Client: The target is a DUF1491 family protein from Hyphomicrobiales: MRITSELFVSQLMRRVFNDGGFAAVERKGAESAGAIYIVTRDRLGQVTLYAPAFQSLVEESGTRAFVREAQTEEVEFRARFEREARFDPDFWLVEIETSEPEKYLEILEA

The starting nanobody is: QVQLVESGGGSVQAGGSLRLSCAASGKTSSIKTMGWFRQAPGKEREGVAALLVGIDFTYYADSVKGRFTVSLDNAKNTVYLQMNSLKPEDTALYYCAASTKYSIKRLMNGNADYWGQGTQVTVSA

Computed backbone of the complex, before any changes:
Amino acid sequence: MRITSELFVSQLMRRVFNDGGFAAVERKGAESAGAIYIVTRDRLGQVTLYAPAFQSLVEESGTRAFVREAQTEEVEFRARFEREARFDPDFWLVEIETSEPEKYLEILEA
Amino acid sequence: QVQLVESGGGSVQAGGSLRLSCAASGKTSSIKTMGWFRQAPGKEREGVAALLVGIDFTYYADSVKGRFTVSLDNAKNTVYLQMNSLKPEDTALYYCAASTKYSIKRLMNGNADYWGQGTQVTVSA
């Protein structure tokens, strides 16, 4: 059984904070089942997006899997999600500050 | 605009308890993070505790963890700081703060959009 989106986000944030990192919710989505997008930023302002895998399986483990997308500029990233919000107002957008996103996320190869 | 008004400060002996309140009014739907800061004479202001509005996540400074509890009454737009097992080093002016961002880091770095006037807490030995 998969945990709620809000619980996944709060647990993710706790793990990052416990390791001395930081996390922020850039957009709060639907509590129970909103799609979860994770973002990291480098020091040059490049954005890496971790999108929900289309084959994200509902397994007994309760984990969610993500696919890493190509880096983009901040302005292009913002424009994507302004458009997305018109069609799906329920998604989550969460930033984590870490050099090791794979420590916290199950990342599938594209 | 958002206005924050603290209450509940006072004097107490070490080991005692106080509950601070911070009532928010105005455009309160814009508030995403709320928290408490304190400043003792001659020291820099420091973040004490914070919570995210609508997300079950709280943060505490190490110096108060286990003794202080932050909570929110959404219906009253009021955040509380329950302070137990108070020590003389807890003596400070306590401020309520709020941010329009869901970021504990931003708030604890002092990047709040709104501040209260402060309420004095004095803990005697």

Consultant: Every structure and binding outcome we discuss is a computed prediction, not a measurement.

Client: Numbering each chain sequentially, could the binder replacement M108W boost affinity?

Consultant: Yes, it is predicted to boost binding, and this variant becomes the working design. Neither methionine nor tryptophan at this CDR3 position keeps steady contact with the target, so the contacts don't explain the gain.

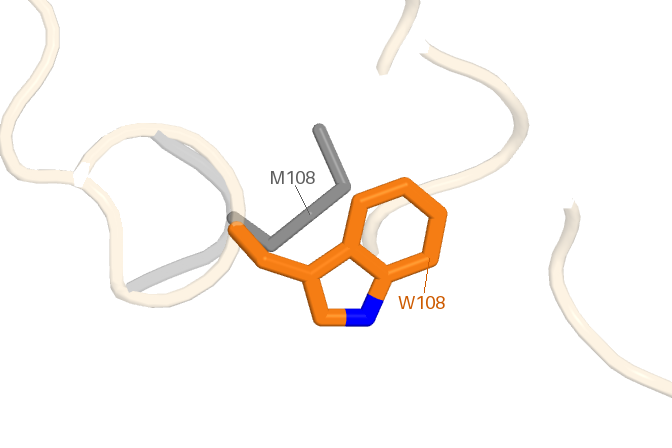
M108W, with the old side chain gray and the new one orange; target residues, blue in other close-ups, are too distant to appear. These views use one predicted model apiece and draw its polar contacts as dashes; the text follows the consensus of the predictions, so the two can differ.

Client: Is the D56Y and Y102W variant an improvement over the working design?

Consultant: Yes, a large predicted improvement, and both replacements carry forward. In CDR2, position 56 keeps its backbone hydrogen bond to target E6. In CDR3, position 102 still pairs backbone to backbone with target V25 and rests against V25 and K28. Tryptophan's broader ring may cover them better, but either replacement could be responsible.

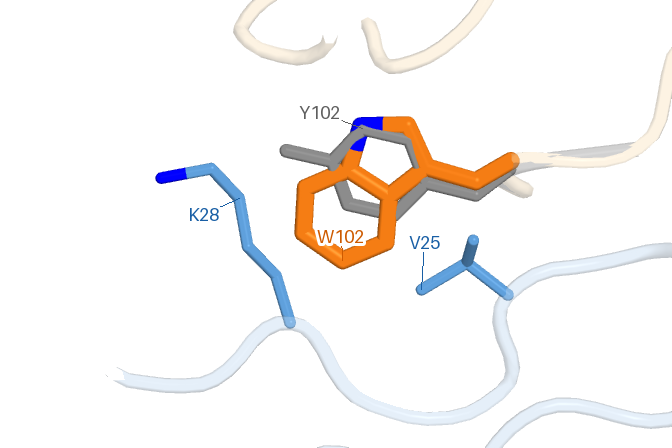
Y102W beside target V25 and K28.

Client: What happens to binding in the F57D variant?

Consultant: It is predicted to drop sharply. F57 in CDR2 lies against M13, R14 and F17 on a target helix, while the variant has no reliable bound arrangement. A short, charged aspartate probably cannot replace the ring on that largely nonpolar surface.

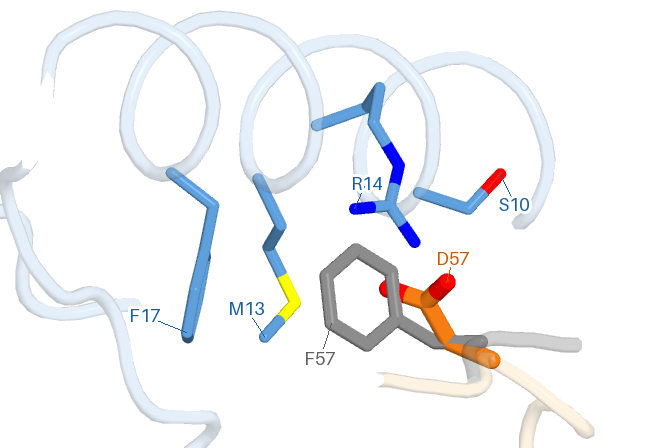
F57D laid onto the earlier design's pose, with target S10, M13, R14 and F17.

Client: Could I55L with W102Y strengthen binding?

Consultant: No, predicted binding falls steeply, and the binder's placement becomes uncertain. I55 in CDR2 nestles against target V25, K28 and W92, sharing V25 and K28 with binder W102. Changing the branching of one side chain while shrinking the other may loosen their joint fit.

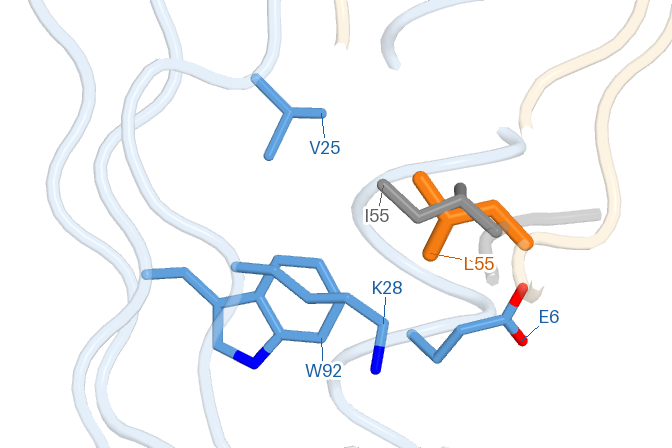
I55L with target E6, V25, K28 and W92.

Client: Does F57K with W102L improve on the working design?

Consultant: No, it is a large predicted step backward, with no convincing complex. The binder gives up aromatic rings against both the target helix and target V25 and K28. Lysine may also be repelled by target R14.

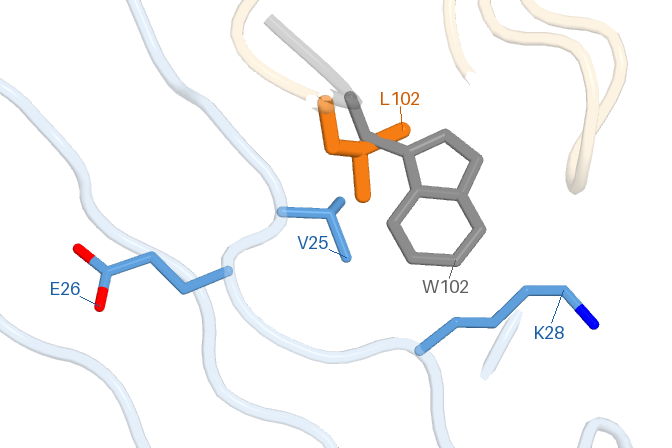
W102L overlaid on the earlier design's pose, with target V25, E26 and K28.

Client: What does G54A do to binding?

Consultant: Modelled binding goes far down. G54 in CDR2 only grazes target E6 and K28, yet adding a methyl group leaves no dependable docking. Those contacts don't explain it; perhaps the loop needs a backbone shape that glycine adopts more easily.

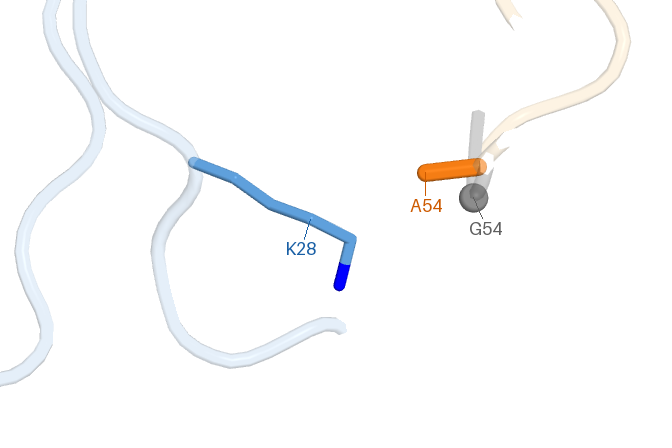
G54A near target K28.

Client: Could Y56F with K105Y raise affinity?

Consultant: No, expected affinity is greatly reduced, with no clear binding position. K105 in CDR3 leans on target F22 and forms a salt bridge with target E97, which tyrosine cannot do. The lost charge is a plausible cause, though binder position 56 also loses a hydroxyl.

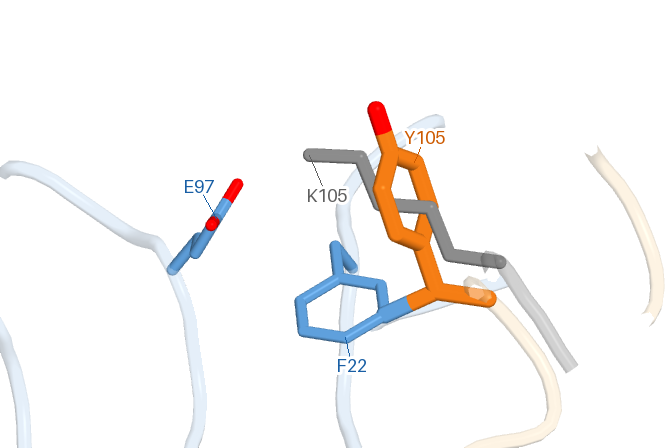
K105Y with target F22 and E97.

Client: Is the G54E and Y59L variant an improvement?

Consultant: No, it is a major predicted setback, leaving the new contacts uncertain. Y59 in CDR2 sits against target F17, an aromatic pairing that leucine cannot reproduce. Given G54A, though, losing the glycine might be enough.

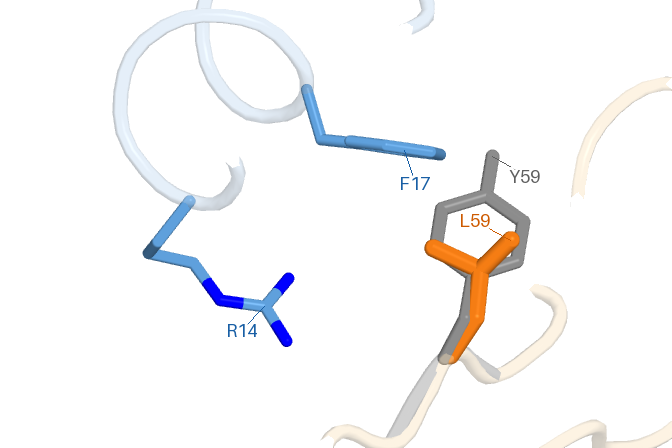
Y59L placed on the earlier design's pose, with target R14 and F17.

Client: What happens with W102Q alone?

Consultant: Predicted binding drops heavily, and no trustworthy complex emerges. Glutamine could in principle keep the backbone hydrogen bond to target V25. That suggests the ring's packing against target V25 and K28 matters in its own right.

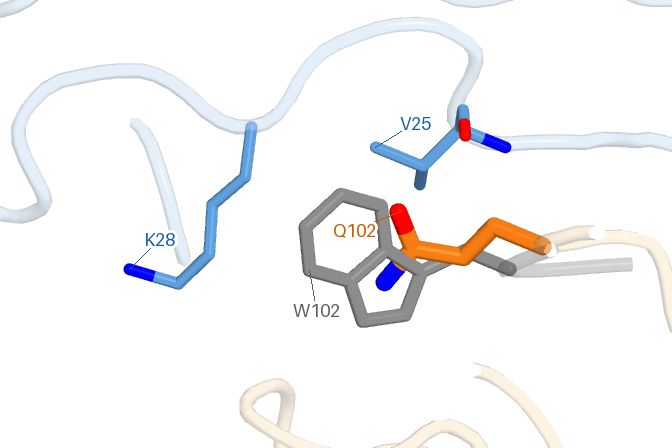
W102Q beside target V25 and K28.

Client: Could G54K with W102D boost binding?

Consultant: No, binding is predicted to weaken greatly, with no settled placement. Aspartate might seem a partner for target K28, but it removes the broad surface resting on that residue and V25. Meanwhile, lysine replaces the flexible glycine and could bring like charge near target K28.

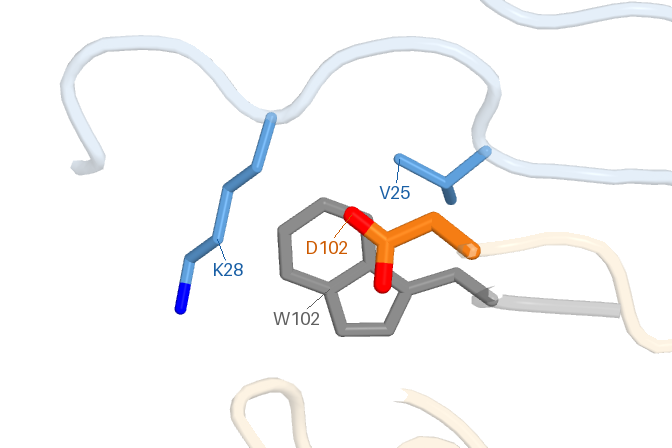
W102D beside target V25 and K28.

Client: Is F57S better than the working design?

Consultant: No, it is predicted to be far worse, without a credible fit. Serine is neutral, so aspartate's charge is unlikely to be the whole problem in F57D. Both variants remove the ring covering target M13, R14 and F17.

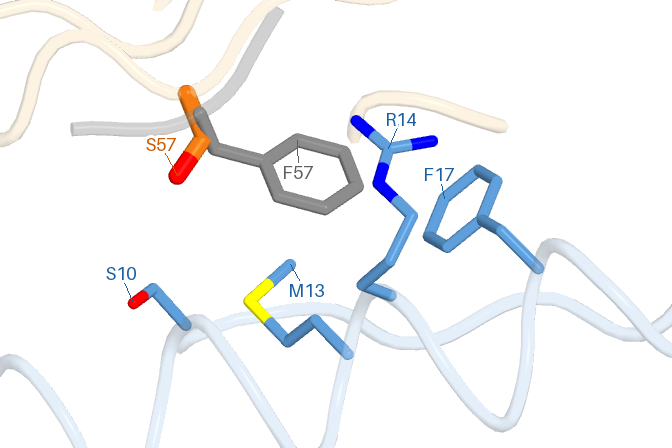
F57S laid onto the earlier design's pose, with target S10, M13, R14 and F17.

Client: What happens to binding with Y56H and S103N?

Consultant: It is predicted to go up, and both replacements join the working design. H56 retains the backbone hydrogen bond to target E6. In CDR3, S103 only brushes target A24, whereas the longer asparagine settles against it. That closer fit may help, although neither replacement is tested alone.

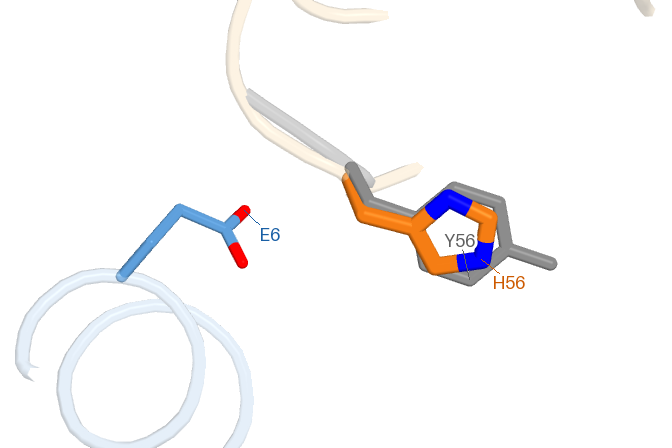
Y56H with target E6.

Client: Could T58Y with Y59R increase affinity?

Consultant: No, computed binding is much weaker, and the binder has no clear position. T58 in CDR2 makes a backbone hydrogen bond to target R14, while Y59 meets target F17. A bulky tyrosine at 58 may disturb that geometry, and arginine trades a ring for positive charge near target R14.

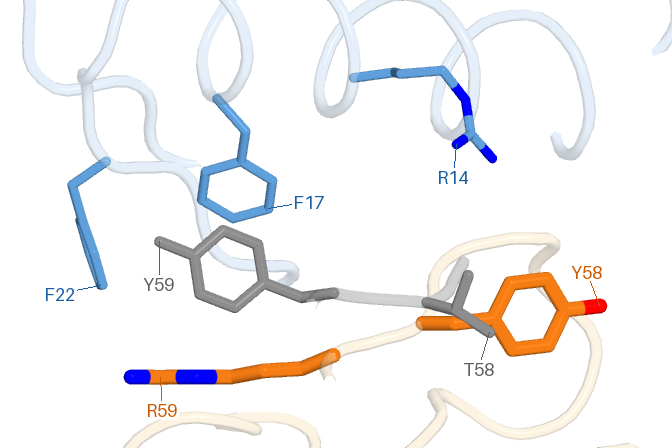
T58Y and Y59R with target R14, F17 and F22.

Client: Is the I104E variant an improvement?

Consultant: No, the prediction is a long step backward, with no reliable docking. I104 in CDR3 presses against target F17. Glutamate probably pays a high price for shedding water beside that nonpolar ring.

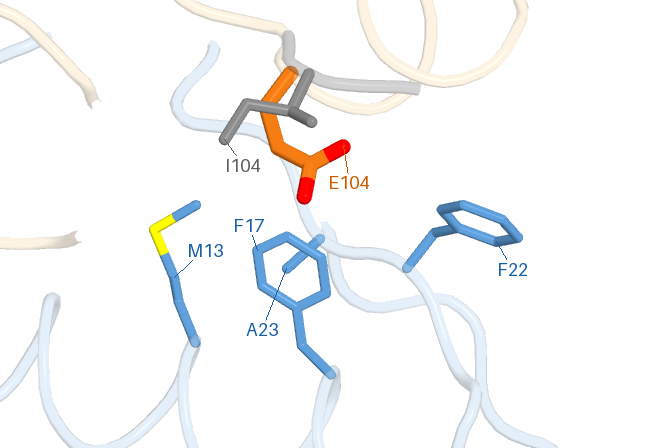
I104E with target M13, F17, F22 and A23.

Client: How does binding respond to Y59N with I104V?

Consultant: It is expected to fall sharply, and the complex becomes uncertain. Binder Y59 and I104 both touch target F17, from different loops. Shortening both side chains probably leaves its ring poorly covered.

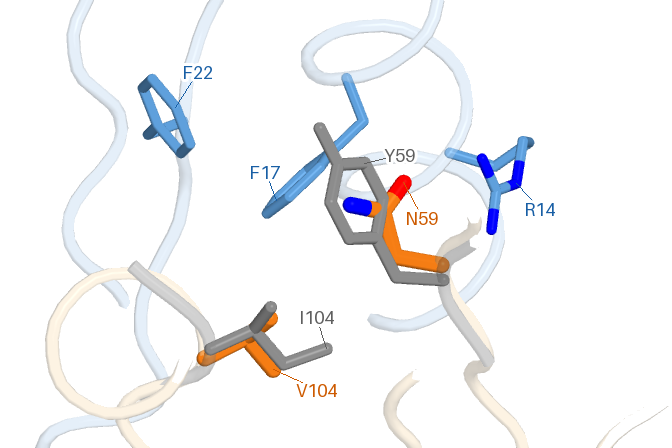
Y59N and I104V with target R14, F17 and F22.

Client: Could G54K with I104L tighten binding?

Consultant: No, predicted binding is far weaker, with no well-defined fit. Leucine stays hydrophobic but may meet target F17 differently. However, G54 only skims target K28, and every variant replacing it fares badly, so leucine cannot be singled out.

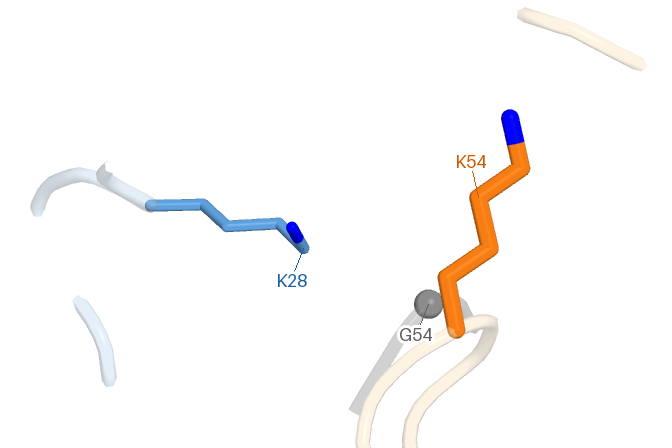
G54K near target K28.

Client: Does I55L with H56D improve on the working design?

Consultant: No, it is a predicted step backward. L55 keeps isoleucine's contacts with target V25, K28 and W92 and adds E6. D56 loses the backbone hydrogen bond to target E6, making only glancing contact with it and S10. Repulsion between the acids may contribute, but the starting design makes that bond with D56, so leucine may also shift the loop.

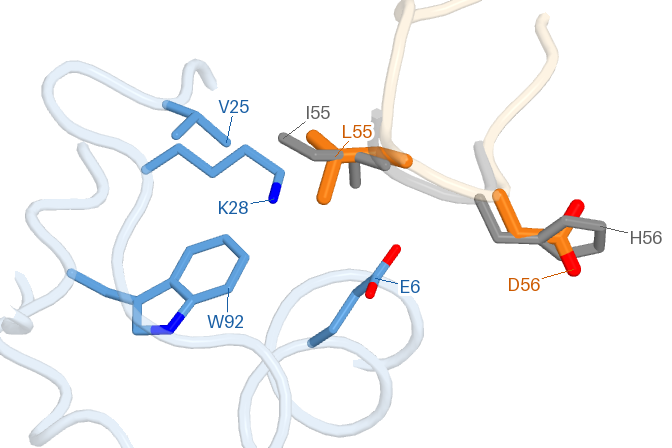
I55L and H56D with target E6, V25, K28 and W92.

Client: What happens in the I55H and F57M variant?

Consultant: Modelled binding declines steeply, leaving no dependable arrangement. Histidine brings polarity where isoleucine meets target V25, K28 and W92, and methionine lacks phenylalanine's flat face for the target helix. Either could account for the loss.

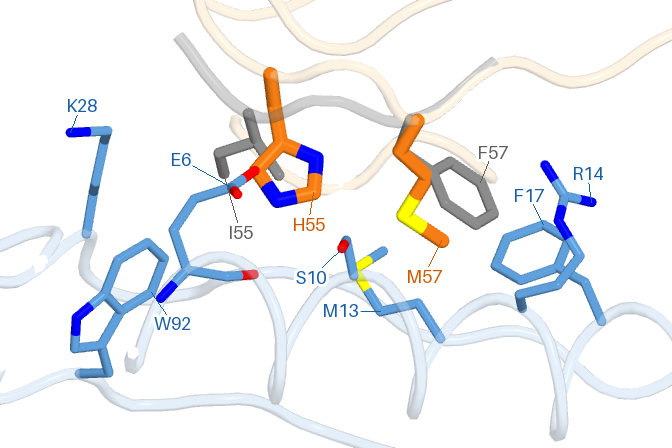
I55H and F57M overlaid on the earlier design's pose, with target E6, S10, M13, R14, F17, K28 and W92.

Client: Which design comes out best overall?

Consultant: The one carrying M108W, Y102W, S103N and D56H, reached by way of Y56. It is predicted to bind far better than the start, with a confidently modelled interface: QVQLVESGGGSVQAGGSLRLSCAASGKTSSIKTMGWFRQAPGKEREGVAALLVGIHFTYYADSVKGRFTVSLDNAKNTVYLQMNSLKPEDTALYYCAASTKWNIKRLWNGNADYWGQGTQVTVSA

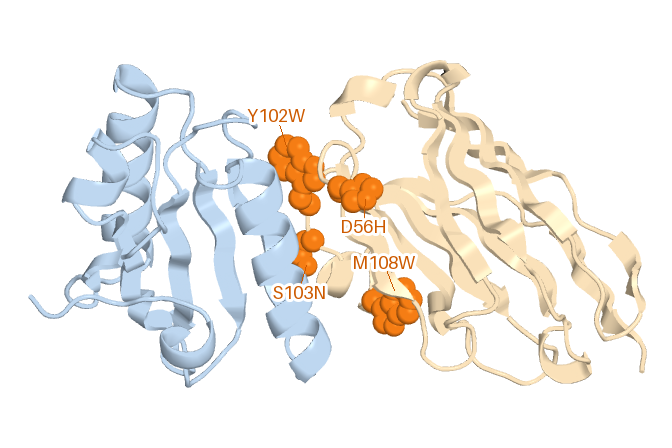
The final complex, with the target pale blue, the binder pale orange and side chains that differ from the start as orange spheres.

Client: What does this target want from a binder?

Consultant: The predictions favor nonpolar cover for two patches. On the target helix bearing M13, R14 and F17, they favor an aromatic binder F57, supported by L52, Y59 and I104. Around target V25 and K28, they favor a branched I55, which also reaches target W92, and a large aromatic residue at 102, tryptophan in the best design.

They also favor keeping the binder's G54, a positive K105 opposite target E97, and the backbone hydrogen bonds at 56, 58 and 102. H56 and N103 help as a pair, and W108 helps without steady contact. Avoid small or charged residues at 57, nonaromatic ones at 102, an acid at 104 and any replacement of G54. The preferences at 55, 58, 59 and 105 are less certain because they rest on paired replacements, and L52 is never varied.